# Editing a helical minibinder against HuvX

The starting design was a 64-residue minibinder with two helices, set against the heme utilization protein HuvX from Pseudomonadota.

Target sequence: MTLTETQSDAIRASLQSNPGAVLEDLAREHGVKTRDVIYWLPESEARSIDGGHFEAVMLELSSWGELTLVINTGDVILEVRGPLPGGHVSQGYYNLHGQPVGGHLKAANCDLIVFVSRKLFQCDTHSVQFYNRQGDCMFKVYLGRDAQRRLIPKQVERFLALRDALTTDQ

Starting design: MLSKKTRREIKKLALLAMRMYFAVEDLRDELEENGESDEEQQKRLEEMQEKFKEMMEKLREMLQ

Structure prediction before any mutation:
Amino acid sequence: MTLTETQSDAIRASLQSNPGAVLEDLAREHGVKTRDVIYWLPESEARSIDGGHFEAVMLELSSWGELTLVINTGDVILEVRGPLPGGHVSQGYYNLHGQPVGGHLKAANCDLIVFVSRKLFQCDTHSVQFYNRQGDCMFKVYLGRDAQRRLIPKQVERFLALRDALTTDQ
Amino acid sequence: MLSKKTRREIKKLALLAMRMYFAVEDLRDELEENGESDEEQQKRLEEMQEKFKEMMEKLREMLQ
Repeated sequence: MTLTETQSDAIRASLQSNPGAVLEDLAREHGVKTRDVIYWLPESEARSIDGGHFEAVMLELSSWGELTLVINTGDVILEVRGPLPGGHVSQGYYNLHGQPVGGHLKAANCDLIVFVSRKLFQCDTHSVQFYNRQGDCMFKVYLGRDAQRRLIPKQVERFLALRDALTTDQ
Repeated sequence: MLSKKTRREIKKLALLAMRMYFAVEDLRDELEENGESDEEQQKRLEEMQEKFKEMMEKLREMLQ
């Protein structure tokens, strides 16, 4: 993915002035893809693997209990709180089985999976984000929170372990 | 240099070892919550977890 030097400088400046900016908003603001903004996050905030890991990552996430699935189309931001259901791949789709959400995800179109750790609205967040070959974010899975809106320590431990296990050669 | 397919397979194995590590941790927690834990049992489970952690590390070394 190639940005102009001017685009890169503008994105870097925006991230420096507002480290907690919503990445999709920055991408739209600068006329670039959200993946392009991800590249400017420091390695401590974003680490990526190829999309061929889609099924393995989704199955692992499905064992973590309460999570938040986020789909942002620009016109709609949907948030689904609850466990991520299990699923299986068939004919290029990952087919979600169960509650609270069902559906069919085009796993074959997933080019990049990114483990993102950022402070948003002054809260630490961890998410697994899925990007298609066009550089658009397909969806995100954020770690859940307890009744006091705090991250769940066991989920954080598992997130860090998953990230480290899959991103060693990056 | 390992192929992309081979690297993906090695990462799949590392992920399985990680899952076993956390599965053992979940068992340790369940035993403690139920009052069924003793010191020797916990030590054996910790040794199992260490072996899975070592597997993860060895597999990750193959990727470097």

Helix 1 made most of the contacts. Its basic residues R7, R8 and K11 formed salt bridges with the target's D50 and D169, and R19 formed one with the target's E60. The binder's M18 and F22 rested around the target's A161, while its D26 and D29 paired with the target's K154. From helix 2, R60 reached the target's T168.

All structures and binding effects here were computed, not measured. The best design at any point, initially the starting one, is called the current lead.

## Round 1

The edits were R to M at position 19, F to S at 22 and R to E at 60. R19 had engaged the target's E60 and A56 backbone, F22 its E157, R158 and A161, and R60 its T168.

The variant ranked worse and was dropped. It had no reliable pose. Serine probably left bare the surface that the ring had covered, though any of the edits could have contributed.

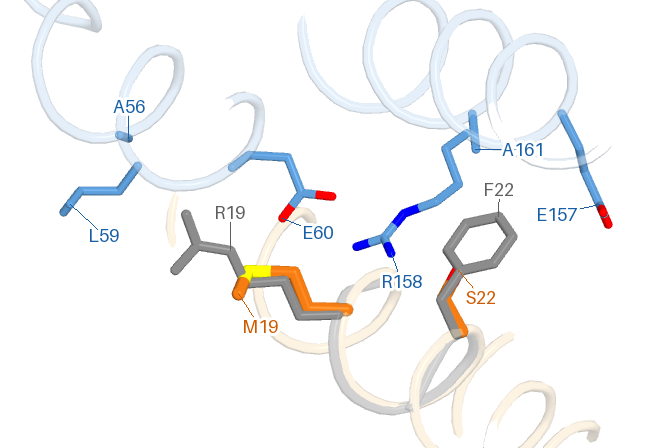
R to M at 19 and F to S at 22, overlaid on the earlier pose near target A56, E60, R158 and A161, with old side chains gray, new ones orange and target residues blue. The close-ups each come from a single predicted structure, whose polar contacts are dashed; a bond that most other predictions lack is treated as absent in the text.

## Round 2

This round changed R to E at position 8, D to E at 29 and R to K at 60. On the target, R8 had contacted D50 and H53, D29 had paired with K154, and R60 had hydrogen-bonded to T168.

The ranking was about level, so the current lead stayed. E8 hydrogen-bonded to H53, E29 kept the salt bridge and K60 still leaned on T168. The lost bridge to D50 may have been dispensable.

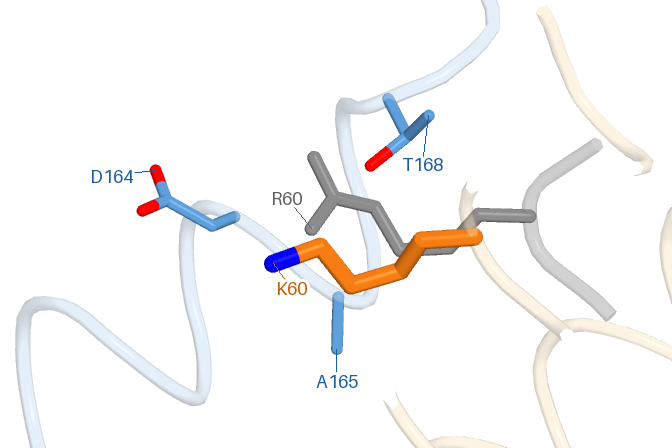
R to K at 60, beside target D164, A165 and T168.

## Round 3

Next came R to K at position 19, D to N at 29 and R to Y at 60. The old residues had bridged to the target's E60, bridged to its K154 and bonded to its T168, respectively.

A weaker binder was predicted, and the edits were discarded. Placement on the target was uncertain, so the cost could not be traced to any one altered polar contact.

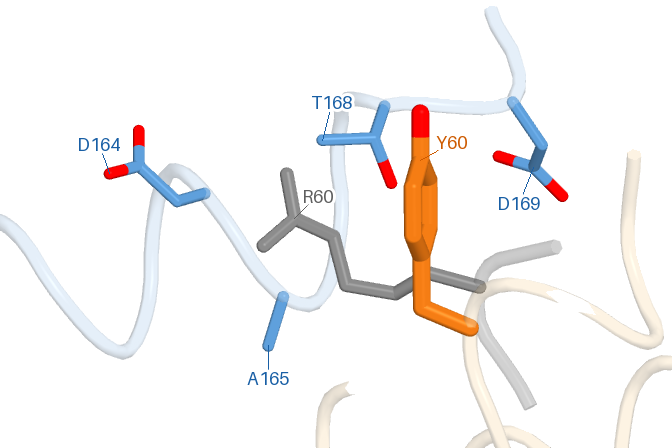
R to Y at 60, near target D164, T168 and D169.

## Round 4

The binder received M to W at position 18, R to Y at 60 and Q to T at 64. M18 had nestled against the target's E60, A161 and L162. R60 had bonded to the target's T168, which Q64 only grazed.

This set ranked worse and was not kept. No dependable pose emerged. Rigid, bulky tryptophan may not have fitted where flexible methionine had, although the other edits clouded that reading.

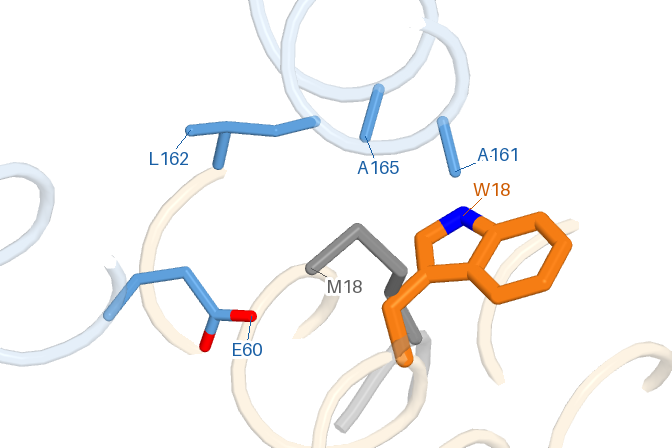
M to W at 18, among target E60, A161, L162 and A165.

## Round 5

The edits were R to W at position 8, K to E at 11 and R to L at 60. R8 had touched the target's D50 and H53, and R60 its T168. K11 had lain against target H53 and L166, bonding to the L166 backbone and pairing with D169.

The variant was expected to be a weaker binder and was set aside. Its pose was unresolved. Removing three positive charges and placing a carboxylate near D169 plausibly suited this acidic region poorly.

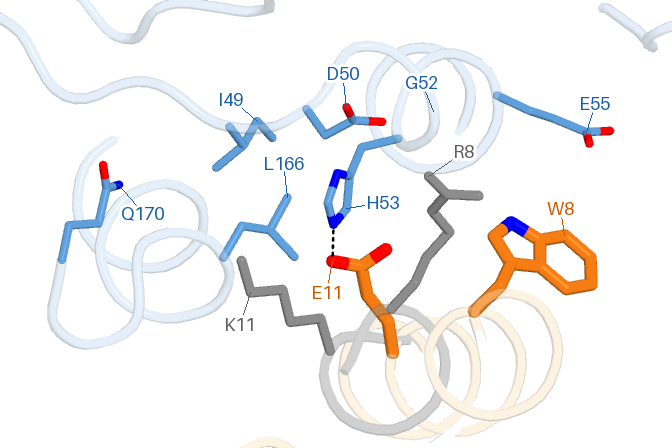
K to E at 11 and R to W at 8, near target D50, H53 and L166.

## Round 6

This round combined M to H at position 1, R to Q at 19 and E to P at 39. Only R19 had held steady contacts, with the target's E60 and the backbone of A56.

The design ranked better and became the current lead. Q19 hydrogen-bonded to E60, so a neutral amide seemed adequate in place of the salt bridge. H1 and P39 stayed clear of the target. Proline near the start of helix 2 might have steadied the fold, but no edit was isolated.

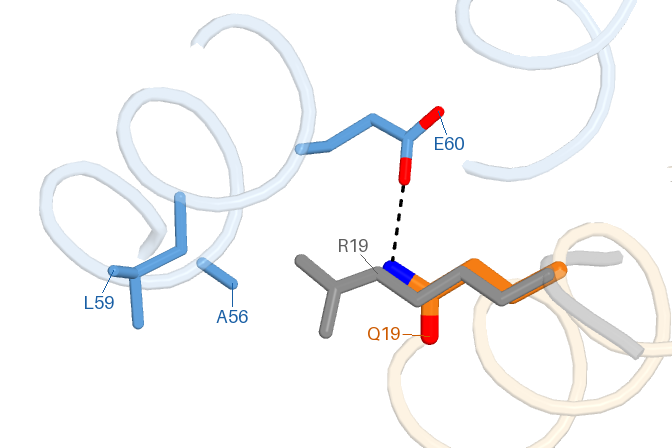
R to Q at 19, beside target A56, L59 and E60.

## Round 7

The changes were D to N at position 26 and R to Q at 60. D26 had paired with the target's K154, and R60 now lay against its D164 and T168.

Predicted binding was essentially unchanged, and neither edit was adopted. N26 only brushed K154, while Q60 retained contact with T168. Neither original charge appeared essential.

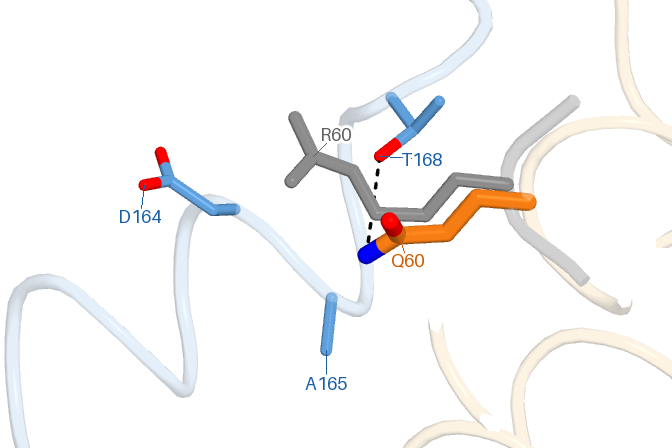
R to Q at 60, near target D164, A165 and T168.

## Round 8

R to E at position 8 was paired with K to R at 11. R8 had contacted the target's D50 and H53, and K11 its H53, L166 and D169.

The pair ranked about even with the current lead, which stood. E8 bonded to H53. R11 lay against target I49 and L166, keeping the backbone bond but losing the bridge to D169. The binder's L15, E25 and D26 gained contacts with target L166, K154 and R158, respectively, so gains and losses may have cancelled.

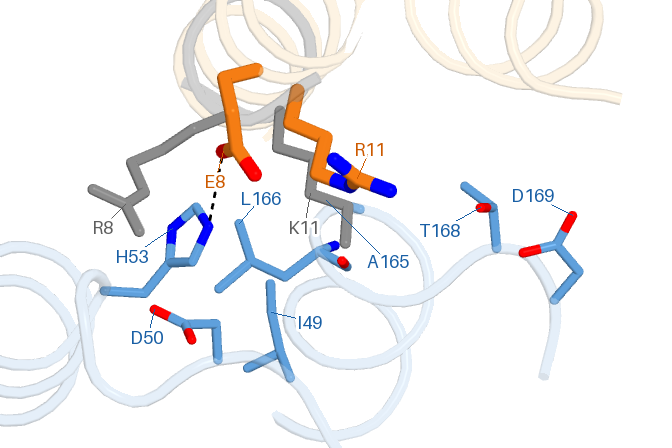
K to R at 11 and R to E at 8, near target I49, H53, L166 and D169.

## Round 9

The edits were R to K at position 7, A to R at 14 and R to E at 60. R7 had bridged to the target's D169, A14 had skimmed its A165, and R60 had rested on its D164 and T168.

The result ranked far worse and was abandoned. With no trustworthy pose, the cause was unclear. Glutamate near the target's D164 could have been repelled, or the edits could have been incompatible together.

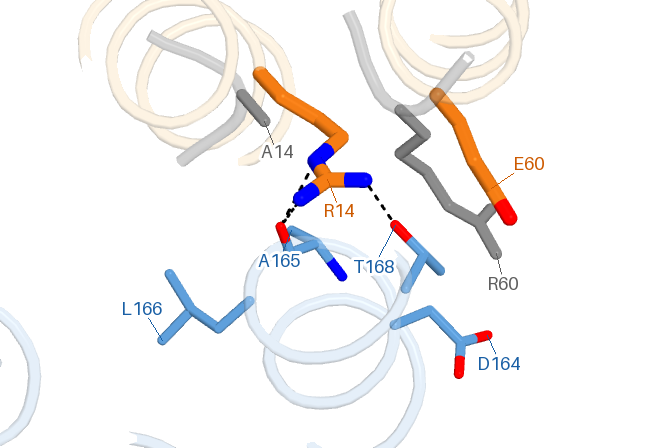
A to R at 14 and R to E at 60, near target D164, A165 and T168.

## Round 10

Here the edits were R to E at position 8, A to R at 14 and D to E at 29. On the target, R8 had met D50 and H53, A14 had lightly touched A165, and D29 had paired with K154.

This design was expected to be a stronger binder and took over as the current lead. R14 lay on A165 and hydrogen-bonded to the target backbone at D164 and A165. E8 bonded to H53 and E29 kept its bridge, while the binder's K11 left H53.

Arginine suits the exposed carbonyls at the end of a helix. Since the other two edits had appeared in the neutral round 2, R14 was a plausible contributor, although round 9 showed that it did not guarantee a gain.

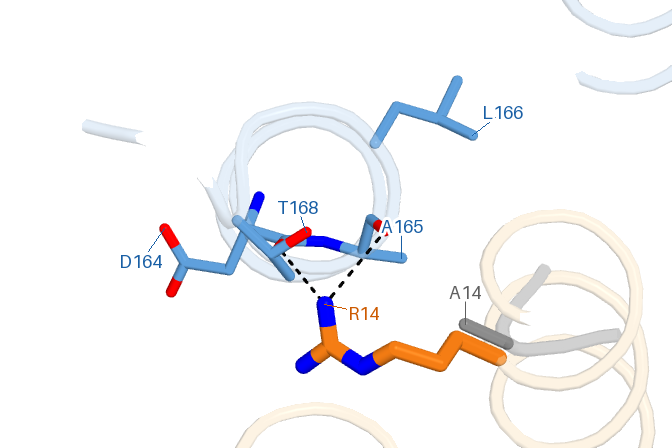
A to R at 14, beside target D164, A165, L166 and T168.

## Round 11

This round made L to A at position 15 and E to D at 29. L15 had lightly touched the target's A56, L162, A165 and L166, and E29 had bridged to its K154.

A much weaker binder was predicted, leaving the current lead in place. The pose was uncertain. Earlier leads had tolerated D29, so suspicion fell on alanine, probably too small to cover that hydrophobic patch.

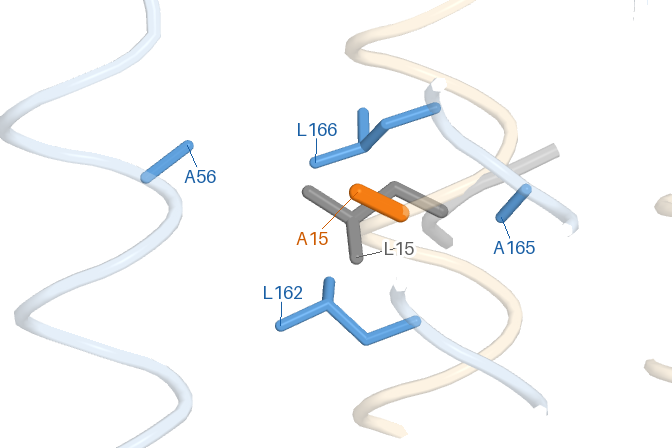
L to A at 15, facing target A56, L162, A165 and L166.

## Round 12

The edits were E to N at position 36, in a loop, and K to E at 51, in helix 2. Neither old residue had a lasting target contact.

The variant ranked better and became the current lead. The new residues also stayed off the target, but the binder's K11 gained packing and a hydrogen bond with target Q170. Its R14 shifted from the backbone of target D164 and A165 to that of T168. Any effect was presumably indirect, and the contacts did not establish a cause.

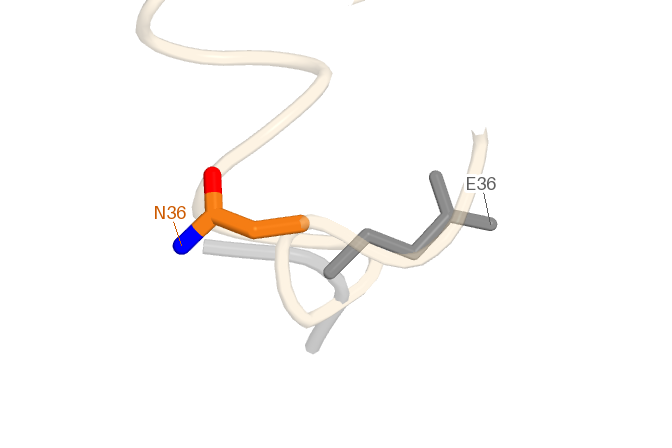
E to N at 36, with no target residue close enough to draw.

## Round 13

Next were R to A at position 7, R to Y at 14 and F to W at 22. R7 had only grazed the target's D169. R14 had engaged its A165, T168 and D169, and F22 had covered its E157, R158 and A161.

The design ranked far worse and was not pursued. It lacked a credible pose. Tyrosine could not reproduce the salt bridge from R14 to D169, and tryptophan may have crowded the site, but their effects could not be separated.

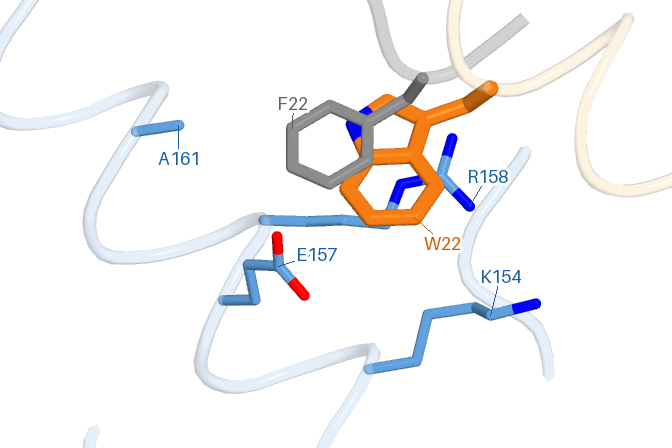
F to W at 22, near target K154, E157, R158 and A161.

## Round 14

Helix 2 received R to E at position 44 and R to K at 60. Neither arginine was in steady contact with the target at this stage.

Binding was expected to be weaker, so both edits were dropped. The new residues made no stable contacts either. The binder's K11 traded target Q170 for the L166 backbone, and R14 returned from the T168 backbone to that of D164 and A165. This reversed the shift of round 12, hinting that the contacts further along the target's tail were preferred.

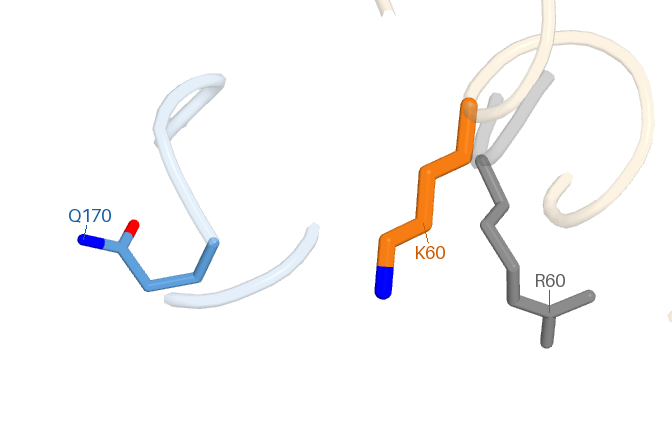
R to K at 60, with the old binder overlaid on the new pose, near target Q170.

## Round 15

The edits were R to L at position 14, L to D at 15 and Q to S at 19. R14 had engaged the target's A165, T168 and D169, L15 had rested on its L166, and Q19 had bonded to its E60.

This variant ranked far worse and was discarded. No reliable placement was found. Leucine could not make arginine's side-chain bonds, aspartate put charge against a hydrophobic patch, and serine may have fallen short of E60. Each could have contributed.

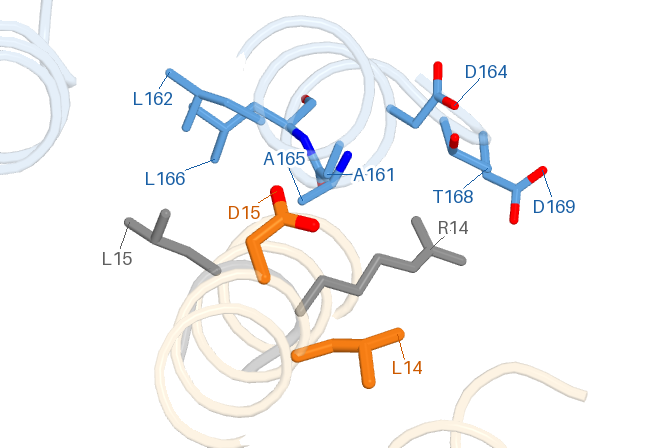
R to L at 14 and L to D at 15, overlaid on the earlier pose near target A165, L166, T168 and D169.

## Round 16

This round brought M to T at position 20, Y to R at 21 and E to R at 29. M20 had no regular contact, Y21 had brushed the target's E157, and E29 had paired with its K154.

The design was expected to be a stronger binder and became the current lead. R21 formed a salt bridge with E157, while T20 stayed off the target. R29 put a like charge near K154, and the binder's K11 lost its packing on target L166. The new bridge may have outweighed those costs, though it was not tested alone.

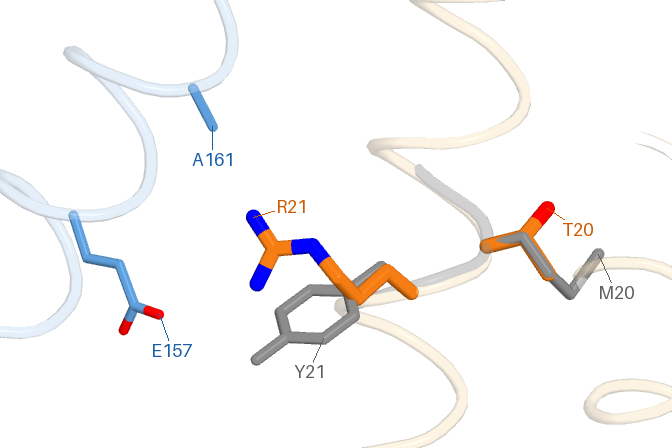
Y to R at 21 and M to T at 20, near target E157 and A161.

## Round 17

The changes were L to T at position 27, R to E at 60 and M to L at 62. None of the old residues consistently touched the target.

The ranking hardly moved, and the current lead was retained. The replacements stayed off the interface too. Glutamate at 60 had appeared in poorer variants in rounds 1 and 9, and was perhaps tolerated now because that position had disengaged.

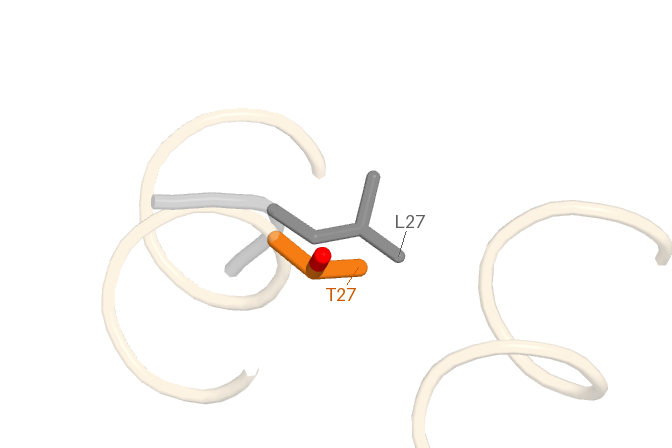
L to T at 27, with no target residue near enough to show.

## Round 18

The edits were E to L at position 8, F to W at 22 and L to Y at 63. E8 had bonded to the target's H53, F22 had lain on its E157, R158 and A161, and L63 had just touched its D169.

A far weaker binder was predicted, and the edits were not kept. The pose was again uncertain. Tryptophan at 22 had now appeared in two large declines, suggesting a poor fit, although other edits accompanied it both times.

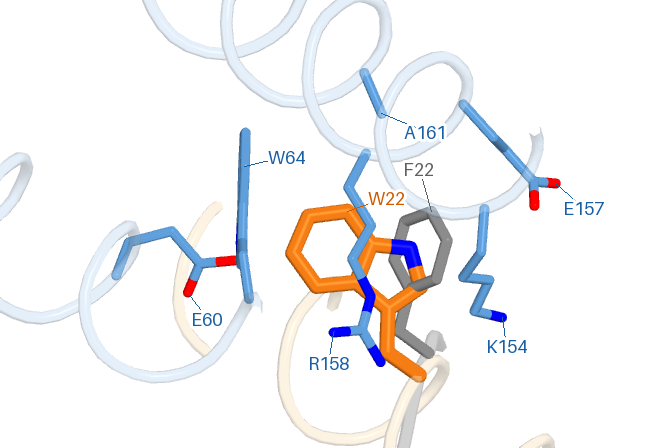
F to W at 22, among target E60, W64, E157, R158 and A161.

## The final design and what HuvX wants

The round 16 design was the best overall. It ranked far better than the start and had a confidently predicted interface, carrying the edits from rounds 6, 10, 12 and 16.

Final design: HLSKKTREEIKKLRLLAMQTRFAVEDLRRELEENGNSDPEQQKRLEEMQEEFKEMMEKLREMLQ

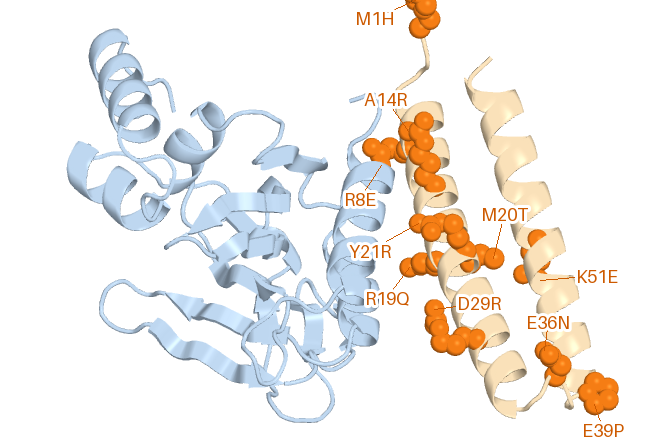
The final complex, with the target pale blue, the binder pale orange and side chains that differ from the start as orange spheres.

The predictions favored one helix with a hydrophobic center and polar flanks. In the center, they favored the binder's M18 and F22 around target A161, with L15 near target L166. Variants with tryptophan at 18 or 22, serine at 22, or alanine or aspartate at 15 all ranked worse, though always alongside other edits.

Toward the target's tail, the predictions favored long basic side chains: K11 reaching target H53 and Q170, and R14 reaching the T168 backbone and D169. Variants with an acid at 11, or tyrosine or leucine at 14, fared poorly. Elsewhere, the favored design paired binder E8 with target H53, Q19 with target E60, R21 with target E157 and D26 with target K154.

The charges at binder positions 8, 26 and 29 appeared negotiable, and helix 2 ended with no steady target contact. The predictions chiefly favored preserving the size of the central hydrophobic side chains and the reach of the polar ones around them.